Interviewer: How does a nanobody grip a site where exposed backbone and greasy side chains lie among arginines, lysines and glutamates? The target is a putative URI-domain endonuclease from the FCB group of bacteria.

Its sequence is: MESSYVYILTNKLHTVLYVGVTTSLSRRMKEHAAGQSAFTRRYNVHKLIYAEEYRDVRDAIAREKQIKSWSRKRKIGLIDSQNSLWKDLSDGFV

The starting nanobody is: QVQLQESGGGLVQAGGSLRLSCAASERTFSILFMGWFRQGPGKEREFAAAINTYSGSTYYADSVKGRFTISRDNDKNTVYLQMNSLKPDDTAVYYCAASEDYDEDFLVIAEFYDYWGQGTQVTVSS

Computed backbone of the complex, before any changes:
Amino acid sequence: MESSYVYILTNKLHTVLYVGVTTSLSRRMKEHAAGQSAFTRRYNVHKLIYAEEYRDVRDAIAREKQIKSWSRKRKIGLIDSQNSLWKDLSDGFV
Amino acid sequence: QVQLQESGGGLVQAGGSLRLSCAASERTFSILFMGWFRQGPGKEREFAAAINTYSGSTYYADSVKGRFTISRDNDKNTVYLQMNSLKPDDTAVYYCAASEDYDEDFLVIAEFYDYWGQGTQVTVSS
Repeated sequence: MESSYVYILTNKLHTVLYVGVTTSLSRRMKEHAAGQSAFTRRYNVHKLIYAEEYRDVRDAIAREKQIKSWSRKRKIGLIDSQNSLWKDLSDGFV
Repeated sequence: QVQLQESGGGLVQAGGSLRLSCAASERTFSILFMGWFRQGPGKEREFAAAINTYSGSTYYADSVKGRFTISRDNDKNTVYLQMNSLKPDDTAVYYCAASEDYDEDFLVIAEFYDYWGQGTQVTVSS
């Protein structure tokens, strides 16, 4: 019923790739844009560069575990396949 | 908006037991972790225990492992913390927390949690 998302955040220099799951991607990105997310401020991961939608959170969790097991190069390959310019996707939520 | 309400705190002698409860105000389909943090006198808030709402996997701080048990009532959107063999060092305000995010590496970090209860005092006398 509610959607779940596997998403990837990065920092300004693209040196960090954070892979996570959330049931509240739109709200999370609005909080980030408003400076209200303590997590993204603390860990300096502000730029949304990848997202996949799932109807079943268990599938999203399994996918997140899969992606986290990948090398950095393979994660970059996934991002490049759908967001080759590494645009900040959170603009579509603000 | 999820609201969390703790209950079950109180005064107990060392070696005793208490059971804390945390009820969520609405269905928890969006909540992926629920847990407990505690803040003792003059200390920073610290992680105690958490449970994944879909797998049922549990996680504990080393300081409480073996003495505390977190569990969840799937029908009532309620999480419990059974605290046994209580010590004076367990004296703290215990806070229930919930997150709409999943990350097993960051579940011990307070900033990972989106919703917080008001806290319930647990006092363990010697």

Designer: It has to satisfy both polar and nonpolar groups. Every structure and outcome here comes from prediction, with no laboratory measurement. Numbering runs sequentially along each chain, with no antibody scheme. All replacements are in the binder, and the baseline is the best design so far.

Interviewer: Take p.Ser55Asp with p.Tyr102Arg. Ser55 in CDR2 has no steady contact; Tyr102 in CDR3 pairs its backbone with target Val21 and rests against Val21, Ile61 and Glu64. Is this variant predicted to bind worse than the baseline?

Designer: Yes, far worse. The model cannot place it reliably, so contacts offer no explanation and neither replacement can be singled out.

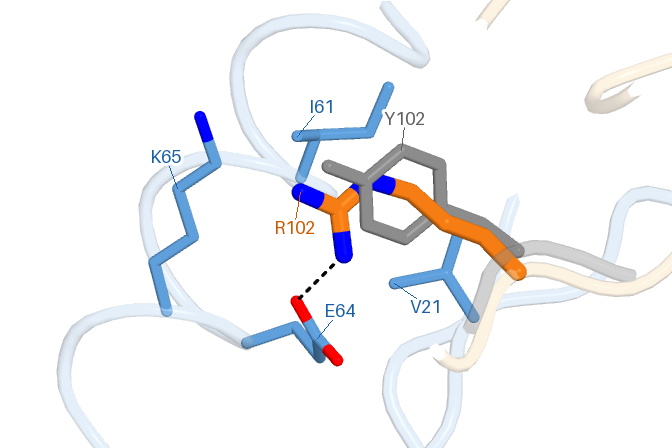
The site of p.Tyr102Arg near target Val21, Ile61, Glu64 and Lys65, with old side chains gray, new ones orange and target residues blue. Here and below, any dashes link polar atoms that lie close in one sampled model; the discussion ignores those that don't recur across predictions.

Interviewer: Now p.Glu100Leu with p.Tyr102Arg. Glu100 in CDR3 hydrogen-bonds to target Thr22, Thr23 and Ser24 and forms a salt bridge with Arg27. How well should this bind?

Designer: Probably far less well, again without a dependable structure. Both failures share Arg102, but neither tests it alone.

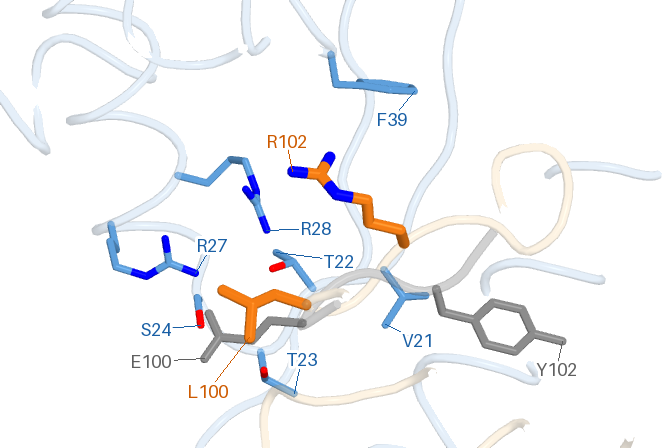
The p.Glu100Leu and p.Tyr102Arg variant overlaid on the earlier pose, near target Val21 to Ser24, Arg27 and Arg28.

Interviewer: In CDR3, Glu111 lies against target Ala38 and Phe39 and pairs with Arg42, while Phe112 grazes Phe39. What is expected of p.Glu111Leu with p.Phe112Leu?

Designer: Likely impaired binding. Its position is uncertain; losing the charge pair or the aromatic ring could contribute.

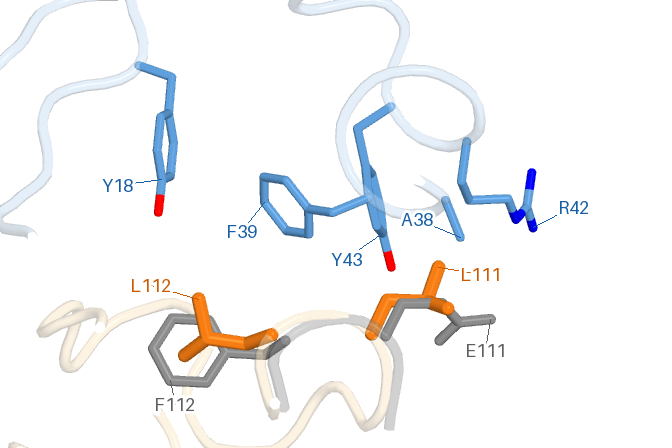
The sites of p.Glu111Leu and p.Phe112Leu near target Ala38, Phe39, Arg42 and Tyr43.

Interviewer: Also in CDR3, Asp103 hydrogen-bonds to target Tyr18 and pairs with Lys68, and Ile109 brushes Arg42 and Tyr43. Would p.Asp103Gly with p.Ile109Leu bind more or less avidly?

Designer: Less avidly, by prediction, with no trustworthy placement. Glycine removes a side chain and may loosen the loop, though its share is unknown.

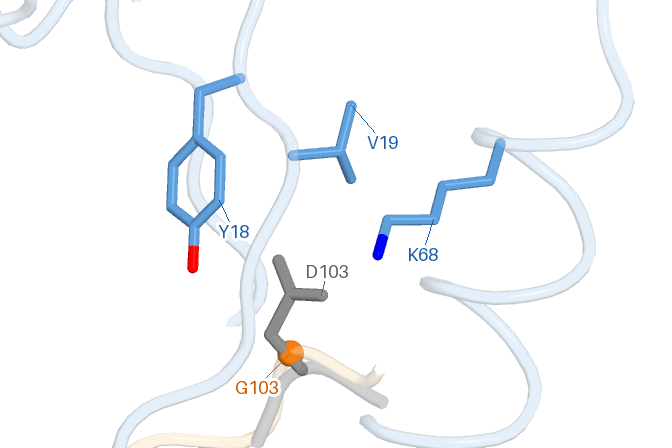
The site of p.Asp103Gly near target Tyr18, Val19 and Lys68.

Interviewer: Consider p.Glu100Leu with p.Asp103Ile, replacing the acids that pair with target Arg27 and Lys68. Weaker or stronger?

Designer: Stronger in the model, and this becomes the baseline. Leu100 retains the backbone hydrogen bonds to target Thr22 and Thr23, and Ile103 settles against Tyr7 and Gly20. Binder Leu32 also gains target Val21 and Thr22, while some other contacts lapse. Covering the strand surface plausibly outweighs exposed salt bridges, which compete with water, but the credit belongs to the pair.

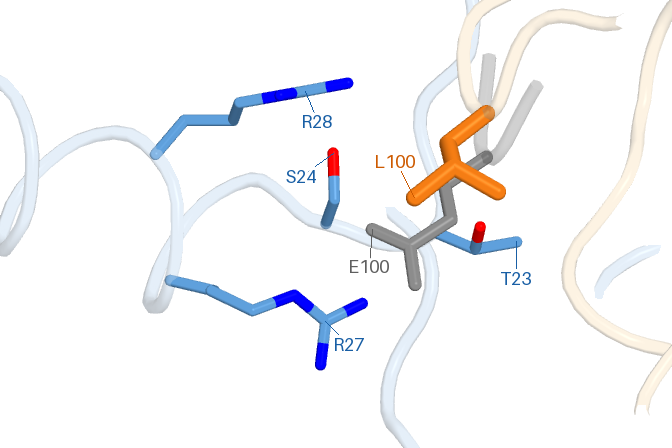
The site of p.Glu100Leu near target Thr23, Ser24, Arg27 and Arg28.

Interviewer: Ser30 in CDR1 hydrogen-bonds to target Glu2 and Thr23, and Asp101 in CDR3 to Tyr7 and Thr22. Is p.Ser30Gln with p.Asp101Ile predicted to be worse?

Designer: Yes, by a wide margin, and no convincing complex emerges. Isoleucine's side chain cannot make aspartate's hydrogen bonds, which may matter, although Gln30 could contribute too.

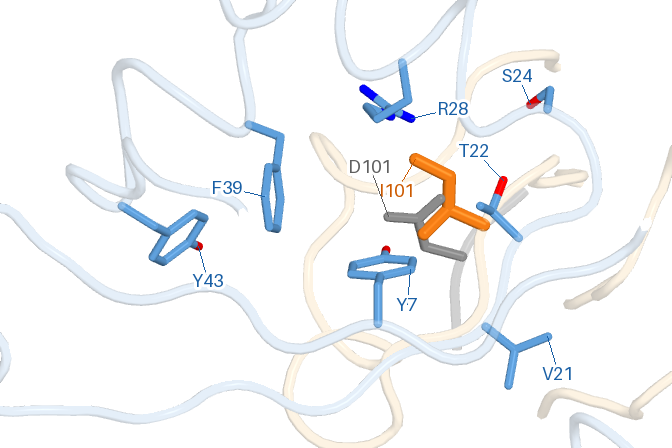
The site of p.Asp101Ile near target Tyr7, Thr22, Ser24 and Arg28.

Interviewer: Further along CDR3, Glu104 now pairs with target Lys68 and Asp105 touches Tyr18. How does binding look after p.Glu104Leu with p.Asp105Leu?

Designer: Probably much poorer. The binding geometry is unresolved, but removing two acids near a lysine may strip away useful attraction.

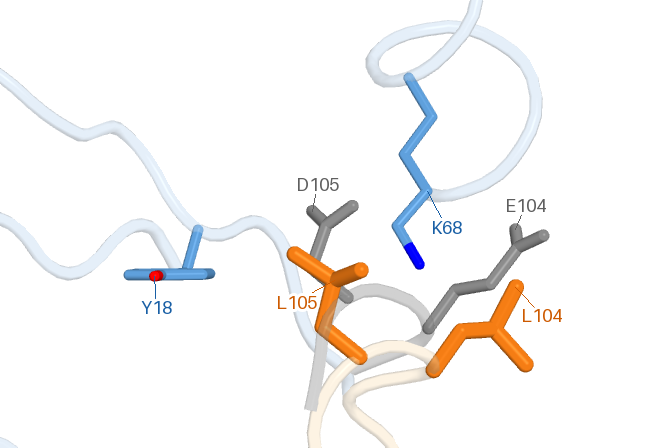
The sites of p.Glu104Leu and p.Asp105Leu near target Tyr18 and Lys68.

Interviewer: What is the expected outcome of p.Asp105Glu alone, at that same contact with target Tyr18?

Designer: Likely improved binding, so it joins the baseline. Glu105 still touches Tyr18 and adds a salt bridge to target Lys68. The extra methylene apparently brings the charge within reach.

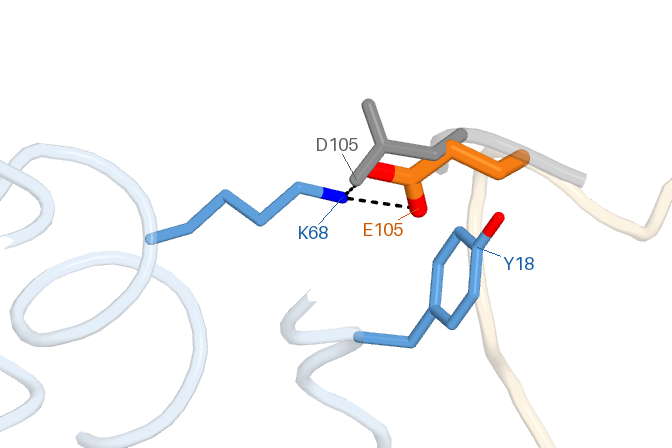
The site of p.Asp105Glu near target Tyr18 and Lys68.

Interviewer: Phe33 in CDR1 has no lasting target contact, and Ser55 only skims target Lys65. Would p.Phe33Thr with p.Ser55Asp bind more or less avidly?

Designer: More avidly, the model suggests, and both carry forward. Asp55 meets target Ile61 and forms a salt bridge with Lys65, while Thr33 stays off the interface. That bridge is a plausible cause, though Thr33 might act through loop shape. Asp55 is evidently acceptable here, despite its earlier showing with Arg102.

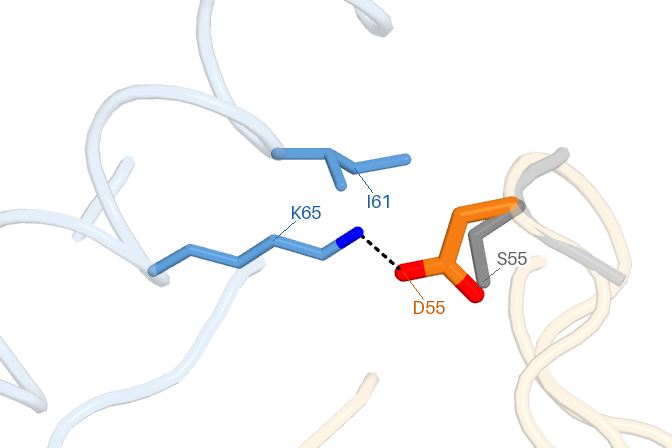
The site of p.Ser55Asp near target Ile61 and Lys65.

Interviewer: Tyr54 in CDR2 covers target Val57 and Ile61. Asp101 hydrogen-bonds to Tyr7 and Thr22 and now pairs with Arg28. Weaker or stronger with p.Tyr54Met and p.Asp101Pro?

Designer: Far weaker, as predicted, without a credible docked arrangement. Proline removes the carboxylate and constrains the backbone, and methionine gives up a flat ring. Either could hurt.

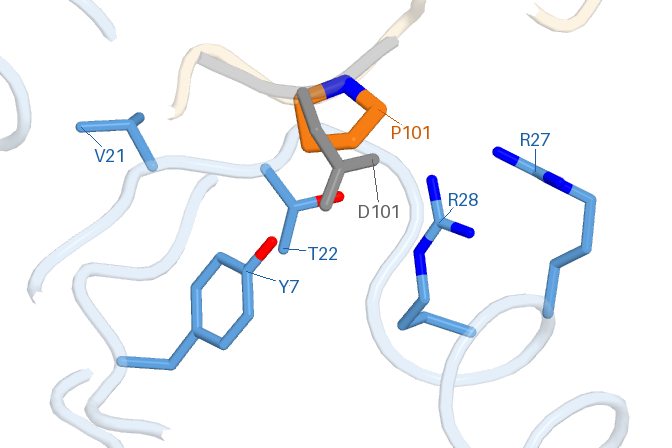
The p.Asp101Pro variant overlaid on the earlier pose, near target Tyr7, Thr22, Arg27 and Arg28.

Interviewer: Ile103 leans on target Tyr7, and Phe106, also in CDR3, nestles among Tyr18, Phe39 and Val45. Is p.Ile103Thr with p.Phe106Asp worse than the baseline?

Designer: Yes, predicted binding drops sharply. Thr103 holds no steady contact, and Asp106 leaves that cluster and touches target Tyr43. These nonpolar surfaces probably suit large hydrophobic groups better than small polar ones that are costly to take out of water.

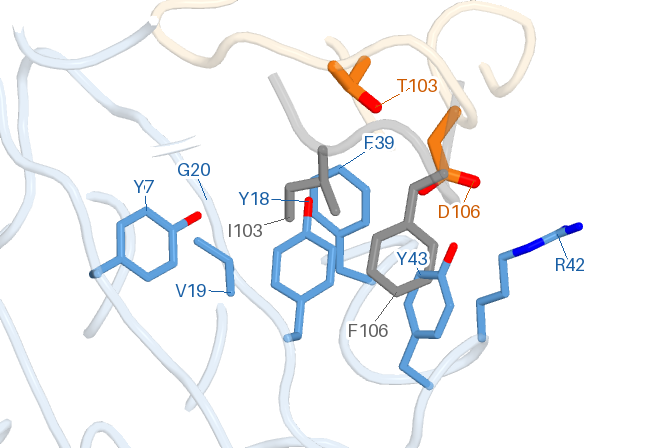
The sites of p.Ile103Thr and p.Phe106Asp near target Tyr7, Tyr18, Phe39 and Tyr43.

Interviewer: And how well should p.Asp101Tyr alone bind, replacing the partner of target Tyr7, Thr22 and Arg28?

Designer: Probably less well. Tyr101 lies against target Thr22 and Arg28 and hydrogen-bonds to the backbone of Ser24 and Arg28. However, aspartate's hydrogen bonds and salt bridge disappear, as do binder Leu100's backbone bonds to target Thr23. Together with the isoleucine and proline variants, this suggests a small acid fits best.

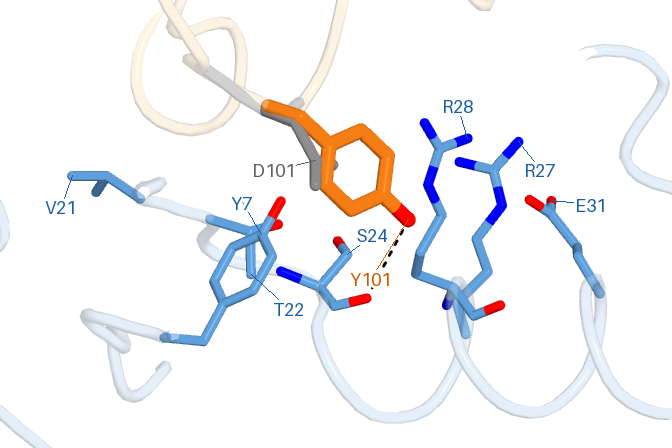
The site of p.Asp101Tyr near target Tyr7, Thr22, Ser24 and Arg28.

Interviewer: Tyr102 currently pairs with target Val21 through its backbone and touches Glu64; Glu111 contacts Ala38, Phe39 and Arg42. What is expected of p.Tyr102Arg with p.Glu111Gln?

Designer: Likely comparable binding, so the baseline stands. Arg102 preserves the backbone pairing and gains a salt bridge to target Glu64, but approaches the like-charged Lys65. Gln111 loses its bridge to Arg42 and scarcely reaches it. Gains and losses may cancel. Arginine at 102 is therefore tolerable in this setting, and its earlier failures may depend on context.

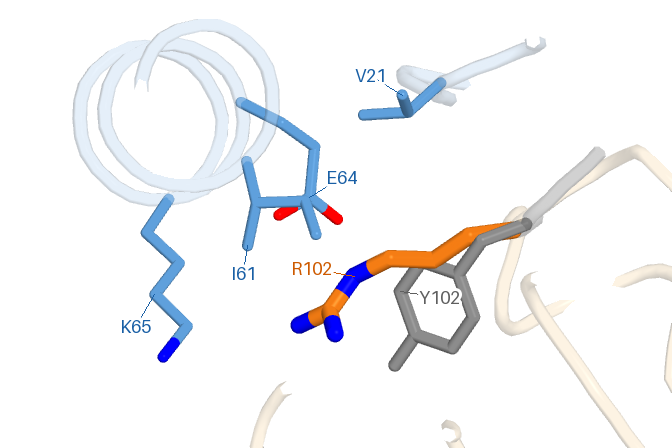
The site of p.Tyr102Arg near target Val21, Ile61, Glu64 and Lys65.

Interviewer: Leu32 in CDR1 spans target Val21, Thr22 and Thr23, and Phe106 occupies the Tyr18, Phe39 and Val45 cluster. Would p.Leu32Ser with p.Phe106Met bind more or less avidly?

Designer: Less avidly, according to the model. Ser32 hardly reaches the strand, Met106 keeps only target Tyr18, and binder Leu100 loses its backbone bonds to target Thr23. Both new side chains seem to fill their sites less well.

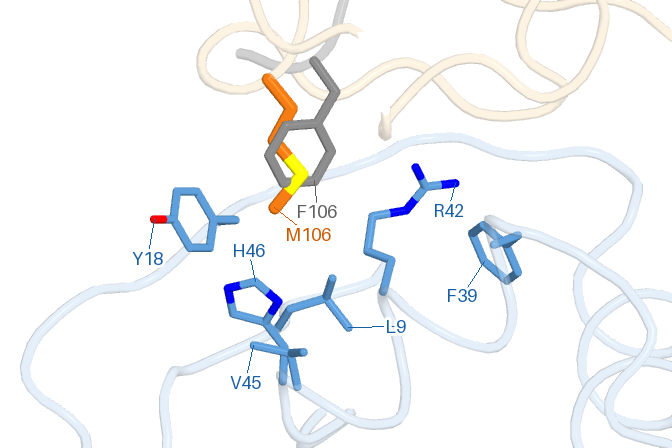
The site of p.Phe106Met near target Leu9, Tyr18, Phe39 and Val45.

Interviewer: Next, p.Leu32Tyr with p.Asp55Asn. Leu32 sits on that same stretch, and Asp55 touches target Ile61 and pairs with Lys65. Weaker or stronger?

Designer: Predicted weaker. Tyr32 adds target Val57, Ile61 and a hydrogen bond to Ser4, yet binder Ser30 and Leu100 lose backbone bonds to target Thr23. Neutral Asn55 also forfeits the salt bridge. Since serine at 32 likewise accompanies lost Thr23 bonds, leucine may be the size that lets the backbones meet.

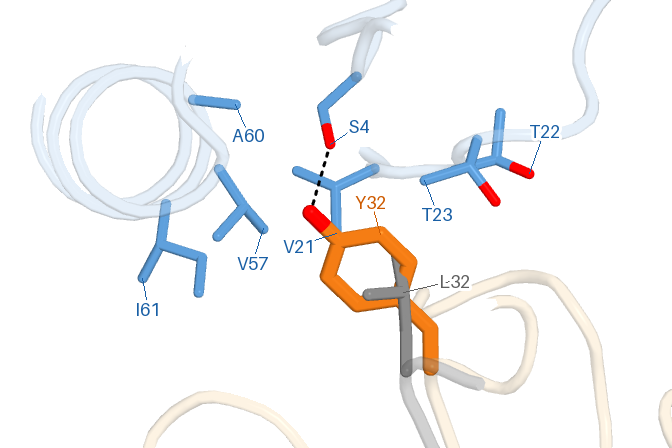
The site of p.Leu32Tyr near target Ser4, Val21 to Thr23, Val57 and Ile61.

Interviewer: In CDR1, Phe29 has no steady contact, and Ser30 has a backbone hydrogen bond with target Thr23. Is p.Phe29Ala with p.Ser30Glu predicted to be worse?

Designer: No, it is better, and both are kept. Glu30 preserves that bond and reaches target Met1, while Ala29 makes no regular contact. So small a change in contacts does not clearly explain the gain.

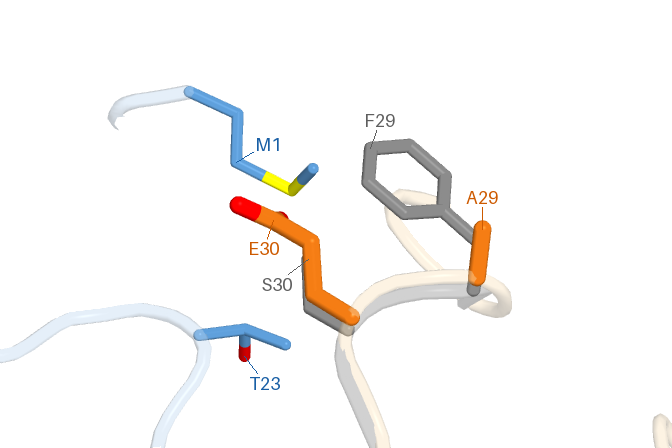
The sites of p.Phe29Ala and p.Ser30Glu near target Met1 and Thr23.

Interviewer: Which design comes out best overall?

Designer: That last one, with a confidently modelled interface and far better predicted binding than the start. It carries p.Phe29Ala, p.Ser30Glu, p.Phe33Thr, p.Ser55Asp, p.Glu100Leu, p.Asp103Ile and p.Asp105Glu.

Its sequence is: QVQLQESGGGLVQAGGSLRLSCAASERTAEILTMGWFRQGPGKEREFAAAINTYDGSTYYADSVKGRFTISRDNDKNTVYLQMNSLKPDDTAVYYCAASLDYIEEFLVIAEFYDYWGQGTQVTVSS

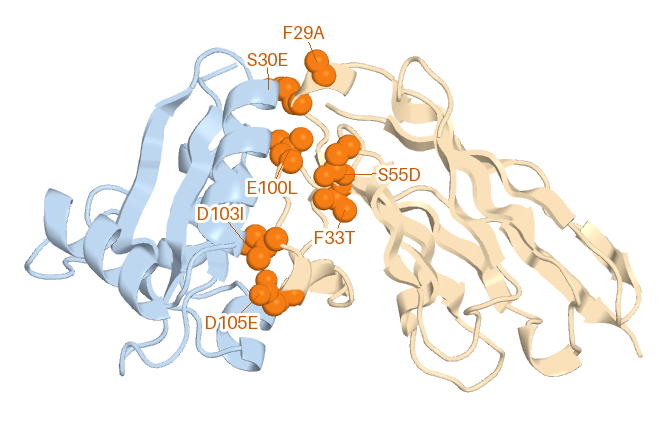
The final complex, with the target pale blue, the binder pale orange and side chains that differ from the start as orange spheres.

Interviewer: What does this target want from a binder?

Designer: The predictions favor CDR3 backbone pairing, from binder positions 100 and 102 to target Thr23 and Val21, with leucine at 32 alongside. They favor hydrophobic cover: Leu100 near target Ser24 and Arg27, Ile103 on Tyr7, Phe106 among Tyr18, Phe39 and Val45, and Tyr54 over Val57 and Ile61.

Acids fare well where they reach a partner: binder Asp101 at target Tyr7, Thr22 and Arg28, Asp55 at Lys65, and Glu104 and Glu105 at Lys68.

The predictions argue against replacing Asp101, removing both acids at 104 and 105, shrinking the side chains at 103 and 106, or adding contacts at the expense of the backbone bonds to target Thr23. Most replacements come in pairs, so the individual preferences are firmest for aspartate at 101 and glutamate at 105.